Scientist: The target is L-threonine ammonia-lyase from Pseudomonadota, possibly just one domain of it, with this sequence: MVRSGRLARIKVSARDVPGVLAQITATVAAAGANIDEVHHQRAFTLLAAQNVEIELVLQTRGKEHVQQVIEQLRAAGMEAELM

The binder is a nanobody, numbered sequentially along its chain, and it starts as: QVQLVESGGGLVQAGGSLRLSCAASGLTSSIIDMAWFRRAPGKEREFVAAIDWRDGGAYYADSVKGRFTISRDHAKNTVSLQMNSLRPEDTAVYYCAAYEYSPLGSGNSYRLSEYWGQGTRVTVSA

In silico complex, binder last:
Amino acid sequence: MVRSGRLARIKVSARDVPGVLAQITATVAAAGANIDEVHHQRAFTLLAAQNVEIELVLQTRGKEHVQQVIEQLRAAGMEAELM
Amino acid sequence: QVQLVESGGGLVQAGGSLRLSCAASGLTSSIIDMAWFRRAPGKEREFVAAIDWRDGGAYYADSVKGRFTISRDHAKNTVSLQMNSLRPEDTAVYYCAAYEYSPLGSGNSYRLSEYWGQGTRVTVSA
């Protein structure tokens, strides 16, 4: 893979249901971004045990592209934010 | 050397059915997502369906929900897409994709590798 554009880190929170990783990955791919790394993060409070939190390291075309990825993840019902 | 080989494409009349298959080889991780995407003439590639290889959870684009079913066969290392009630707008080259999660030392971090097949053409005539 030829690395291009800018690396960005985003945090994604979604309900921990079967297929949630596939949904996240497919949504990012549909937005045209490449995922370099995936970090599973447990919520730091015990009260958030029903959600999965994932940090993604993305290759994107820049800030506008990162925002498009975030908006597509939110449109799919997930929480997403730039780190 | 990961290889993904799609099969099952062809010409079908609207309202008909086709079953696509994707044979995977060379994947070594236990954590894998498999997906179908499609590209219609003059359009951008779009997501169709995805499945988590381990837990079987499936996810579909709204445009195909209720008509298409993605499934996996662990024994054959294949993922399939059953396409029913086909419409002319389903005409596209369909691509199988695999997302392989490889550990980065800790149990919480992974490098994601993305693989694509060469595609199989589906044409739905009116």

How does it sit on the target?

Colleague: The structures and the effects on binding are all computed, with nothing measured. The nanobody covers a helix and a neighboring strand. Along the strand, its CDR3 residues Asn108, Tyr110 and Leu112 form backbone-to-backbone hydrogen bonds with the target's His40, Val38 and Asp36. Over the helix, the binder's Asp33 meets Ala22, Tyr59 meets Gln23 and Phe47 meets Ala26, while its Tyr99 and Tyr101 both reach the target's Thr25.

Scientist: If the binder carried D55V/G57S/Y99T/Y101F, would it hold the target more firmly?

Colleague: No, far less firmly, by prediction. In the starting design, the binder's Asp55 hydrogen-bonds to the backbone of the target's Gly19, Tyr99 lies against Thr25 and Ala29, and Tyr101 hydrogen-bonds to Thr25. The mutations remove those bonding groups and the ring at 99, but the variant has no reliable pose, so I can't single out a cause. The starting design stays.

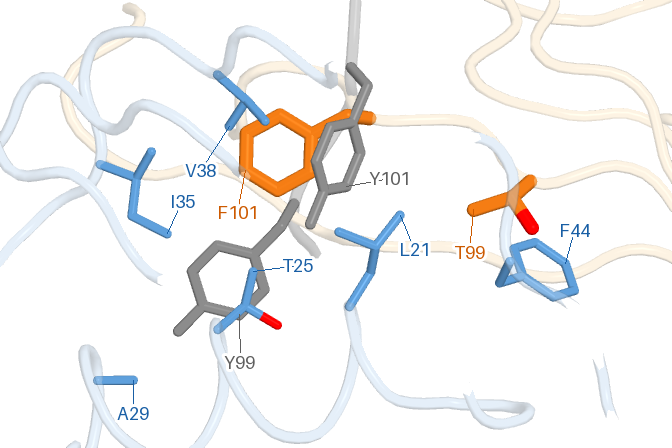
Y101F and Y99T near target residues including Thr25, Ala29 and Val38, with old side chains gray, new ones orange and target residues blue. These views use one predicted model apiece and draw its polar contacts as dashes; some don't hold up in repeat predictions, and the text doesn't count them.

Scientist: Does the I32V/D33L variant hold on more tightly?

Colleague: Seemingly yes, in the model, and it becomes the best design so far. The binder's Asp33 touches only the target's Ala22, whereas Leu33 also reaches Thr25 and Ala26. Val32 settles against the target's Leu21 and Ala22, where Ile32 has no lasting contact. This largely nonpolar helix face probably suits leucine better than a charged aspartate, though the two mutations come together here.

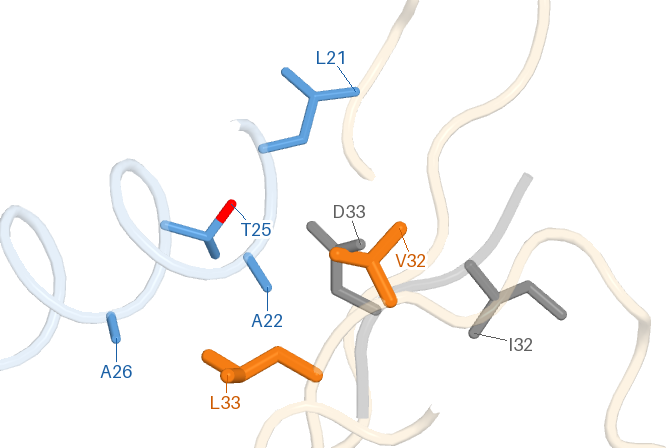
D33L and I32V beside the target's Leu21, Ala22, Thr25 and Ala26.

Scientist: Is adding Y99F/Y101F/S113Y/E114K harmful or helpful to the complex?

Colleague: Very harmful, the prediction says, so it is dropped. In the best design so far, the binder's Tyr101 rests against the target's Leu21 and Val38 and hydrogen-bonds to Thr25. Phenylalanine lacks the hydroxyl for that bond, which makes Y101F a suspect again. But the variant finds no dependable placement, and the other mutations could also contribute.

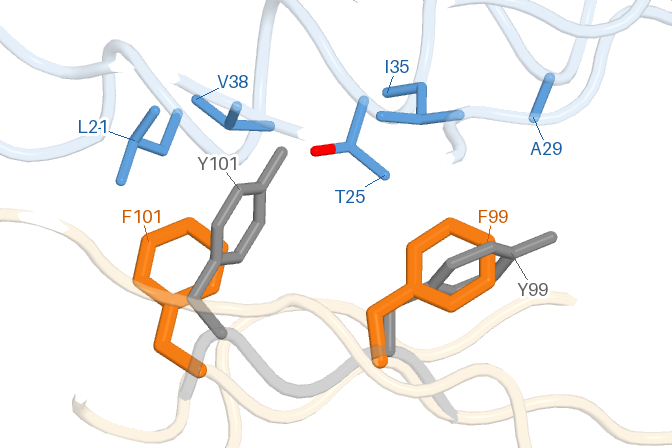
Y101F and Y99F laid onto the earlier design's pose, near the target's Leu21, Thr25, Ala29, Ile35 and Val38.

Scientist: Where does L33N/Y101I/N108L/L112W land relative to the best design so far?

Colleague: Below it, as modelled, so it isn't kept. The binder shifts. Its Ile101 touches the target's Phe44 in place of Leu21, Thr25 and Val38, and Leu108 loses the backbone bond to His40. There are new contacts: the binder's Asn33 hydrogen-bonds to Thr25, and Trp112 spreads over Thr25, Ile35 and Val38. Apparently these don't make up for the disturbed fit.

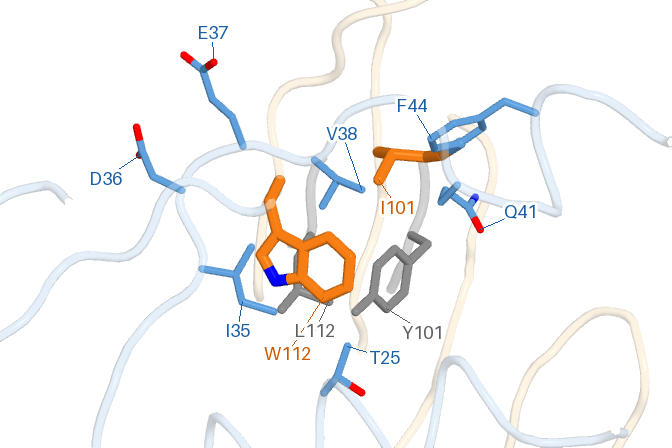
L112W and Y101I with target residues including Thr25, Ile35, Val38 and Phe44.

Scientist: With S109L/Y110V, would the binder hold more firmly?

Colleague: No, the predicted hold is weaker, and both mutations are discarded. The binder's Ser109 hydrogen-bonds to the target's His39, while Leu109 makes no stable contact. Val110 only grazes the target's Val38, losing the backbone bond that Tyr110 makes. Valine has the same backbone groups, so I infer that one or both original side chains help keep the loop aligned with the strand.

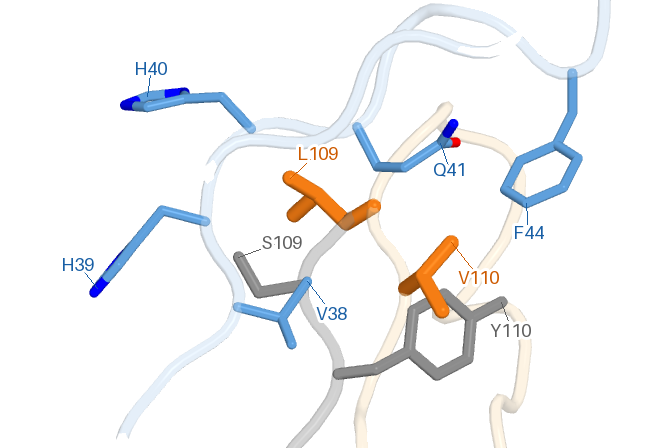
Y110V and S109L near target residues including Val38, His39 and His40.

Scientist: Does S102T tighten the grip?

Colleague: Seemingly not; the computed grip stays similar. Neither serine nor threonine at binder position 102 engages the target consistently, so the added methyl group probably has little to act on. Ser102 stays.

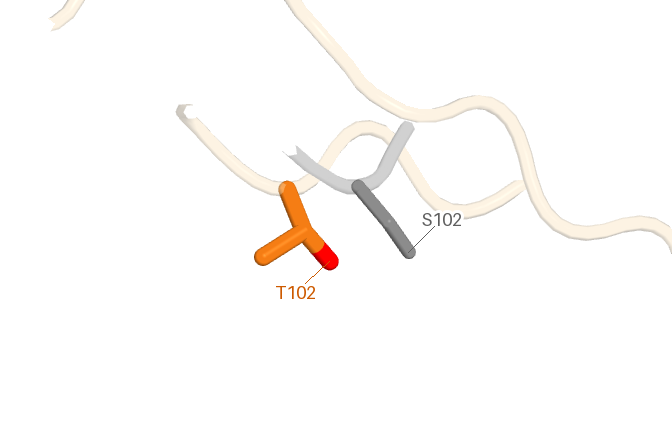
S102T, with no target residue close enough to be drawn.

Scientist: Is E114R harmful or helpful?

Colleague: Helpful, by prediction, and it is carried forward. The binder's Glu114 only brushes the target's Asn34 and Ile35, whereas Arg114 hydrogen-bonds to Asn34. Arginine offers reach and hydrogen-bond donors. It also replaces a negative charge near a target strand bearing Asp36 and Glu37, which may be part of the benefit.

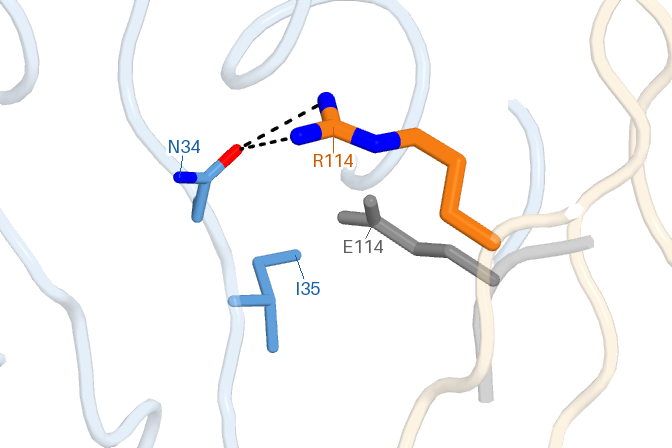
E114R beside the target's Asn34 and Ile35.

Scientist: Where does A50G/D55G/Y99F/N108G land against that design?

Colleague: Above it in the predictions, so all four are kept. The binder's Ala50 and Asp55 hardly reach the target by now, and the glycines replacing them have no regular contact. Phe99 still lies against the target's Thr25, and Gly108 keeps the backbone bond to His40. Elsewhere, the binder's Arg114 now leans on Asn34 and moves its hydrogen bond to the backbone of Ile35. Glycine may let the loops settle more easily, but no single mutation can take the credit.

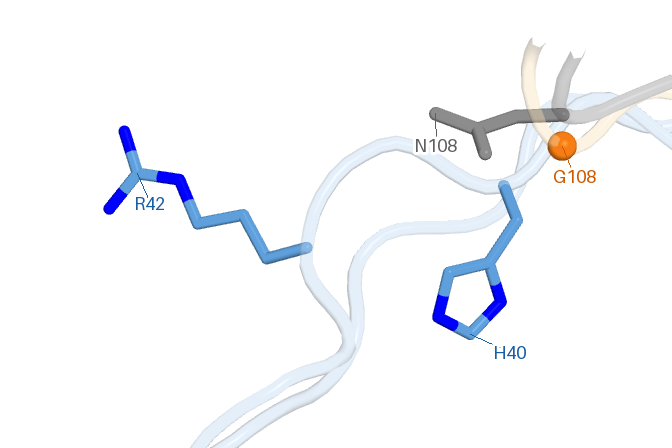
N108G near the target's His40 and Arg42.

Scientist: If L112Q were added, would the hold be firmer?

Colleague: Yes, firmer as modelled, making this the best design so far. Like leucine, the binder's Gln112 rests against the target's Ile35 and pairs its backbone with Asp36. A polar tip may suit the surroundings better, but the unchanged contacts don't explain the gain.

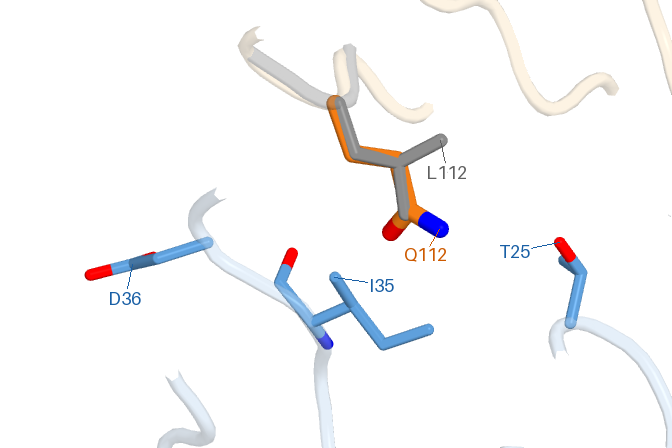
L112Q beside the target's Thr25, Ile35 and Asp36.

Scientist: Does the D52I/S109Y variant hold on more tightly?

Colleague: Seemingly not; its predicted grip loosens sharply, and it is set aside. The binder's Ile52 touches the target's Ala22 just as Asp52 does. Tyr109 still meets the target's His39 but loses serine's hydrogen bond, and the binder's Val32 comes away from Leu21. Tyrosine may be too long to place its hydroxyl where serine does, although D52I could share the blame.

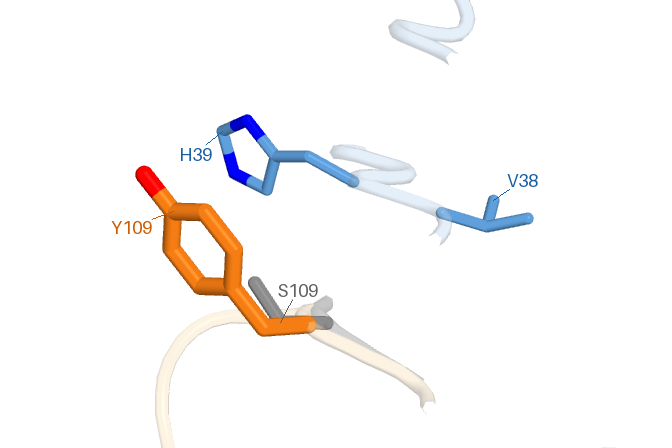
S109Y beside the target's Val38 and His39.

Scientist: Does Y101F/G108N/Q112L/R114Y harm or help the complex?

Colleague: It harms the modelled complex greatly, so nothing is kept. The binder's Phe101 stays against the target's Leu21 and Val38 but has no hydrogen bond to Thr25. Leu112 undoes a favorable mutation and here lacks the backbone bond to Asp36. Asn108 and Tyr114 preserve their predecessors' contacts, so the lost bonds at 101 and 112 are the likelier causes.

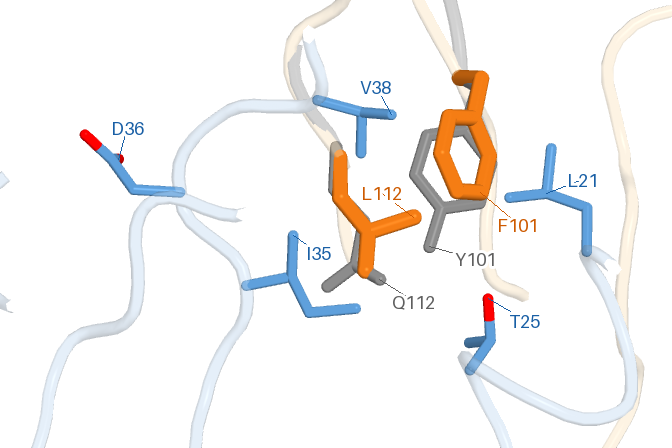
Y101F and Q112L with the target's Leu21, Thr25, Ile35, Asp36 and Val38.

Scientist: Where does G108R/R114T land?

Colleague: On par, by prediction, and the best design so far stands. The binder's Arg108 keeps the backbone bond to the target's His40 and also lies against that residue, while Thr114 lets go of Asn34 and Ile35. A gain may offset a loss, or the earlier benefit at 114 may come mostly from removing glutamate.

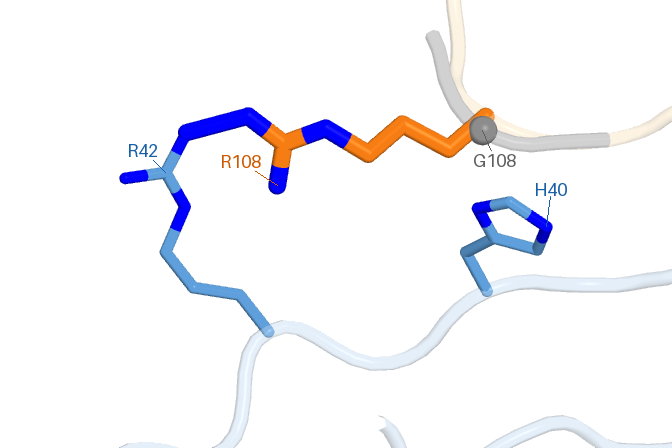
G108R near the target's His40 and Arg42.

Scientist: With F99Y, would the binder hold more firmly?

Colleague: No, it is expected to hold about as firmly as before, so Phe99 stays. Either ring sits against the target's Thr25, and the hydroxyl appears dispensable at this position. That suggests Y99F contributes little to the earlier gain it shares with the glycines.

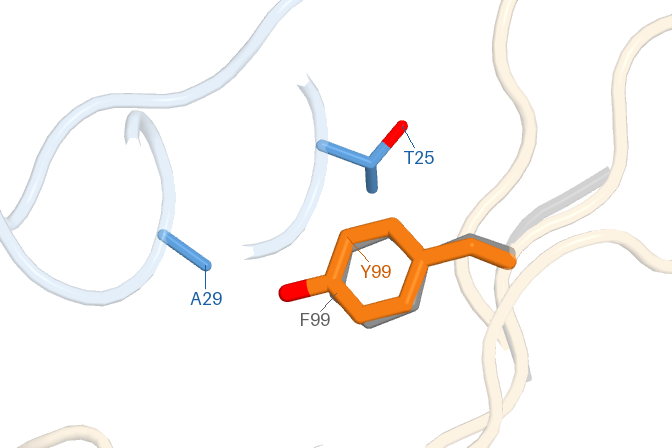
F99Y beside the target's Thr25 and Ala29.

Scientist: Does S109T give a tighter grip?

Colleague: Seemingly not; the modelled grip is similar, and Ser109 remains. Threonine keeps both the contact and the hydrogen bond with the target's His39. Leucine and tyrosine lose that bond in designs that fare worse, so this binder position seems to favor a small side chain with a hydroxyl.

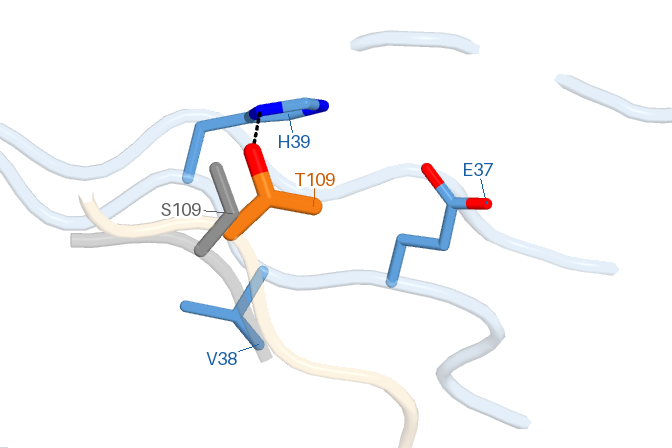
S109T beside the target's Glu37, Val38 and His39.

Scientist: Is V32W/Y59W/Y110S/Q112Y harmful or helpful?

Colleague: Very harmful in the prediction, so it is dropped. The binder's Trp32 adds hydrogen bonds to the target's Leu21 and Thr25, and Trp59 extends to Ala22, but the whole binder shifts. Its Tyr101 trades the bond to Thr25 for one to the backbone of His40, and positions 108 and 112 lose their backbone pairing with the target's strand. The larger rings may push the binder out of alignment, though Y110S could also contribute.

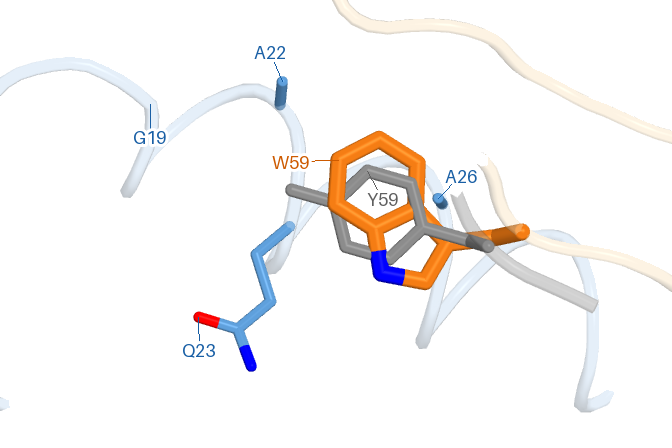
Y59W near the target's Gly19, Ala22, Gln23 and Ala26.

Scientist: Where does V32I land relative to the best design so far?

Colleague: On par, as predicted, and Val32 stays. Both branched side chains now meet the target's Leu21 and Ala22. Since restoring isoleucine makes little difference, D33L probably drives the gain from I32V/D33L, though the rest of the binder has changed since then.

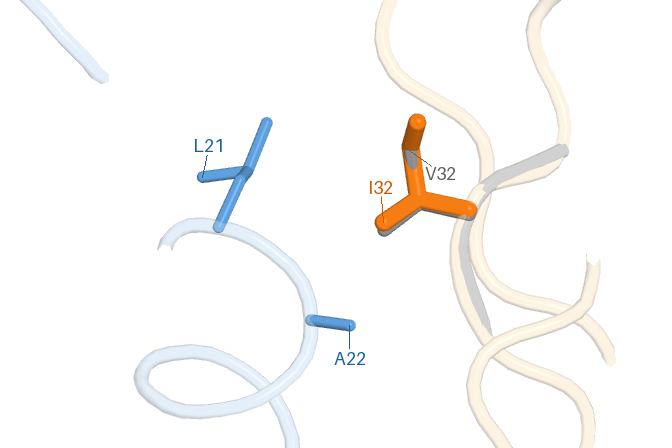
V32I beside the target's Leu21 and Ala22.

Scientist: Which design is best overall?

Colleague: The one carrying I32V/D33L/A50G/D55G/Y99F/N108G/L112Q/E114R. It is predicted to bind far better than the starting design, with a confidently modelled interface. Its sequence is: QVQLVESGGGLVQAGGSLRLSCAASGLTSSIVLMAWFRRAPGKEREFVAGIDWRGGGAYYADSVKGRFTISRDHAKNTVSLQMNSLRPEDTAVYYCAAFEYSPLGSGGSYRQSRYWGQGTRVTVSA

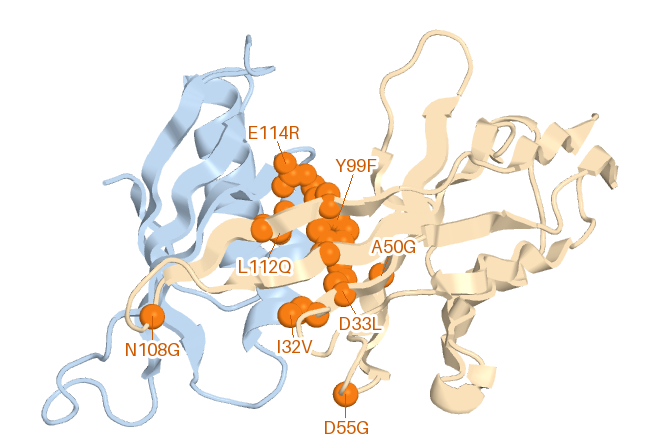
The whole final complex, with the target pale blue, the binder pale orange and the side chains that differ from the start as orange spheres.

Scientist: So what does this target want from a binder?

Colleague: On the target's helix, the predictions favor mostly nonpolar cover: valine or isoleucine at binder position 32, leucine at 33, and phenylalanine or tyrosine at 99, supported by the binder's Phe47, Asp52 and Tyr59. They also favor Tyr101, which spans the target's Leu21 and Val38 and hydrogen-bonds to Thr25. Every design replacing it fares worse, though none changes it alone.

Along the strand, they favor backbone pairing from binder positions 108, 110 and 112 to the target's His40, Val38 and Asp36. Glycine serves at 108, where arginine also seems tolerated, with tyrosine at 110 and glutamine over leucine at 112. Serine or threonine at 109 supplies the hydrogen bond to the target's His39, and arginine does better than glutamate at 114.

The predictions argue against acidic side chains at 33 and 114, large ones at 109, and combinations of bulky mutations that gain local contacts while pulling CDR3 out of its pairing with the strand.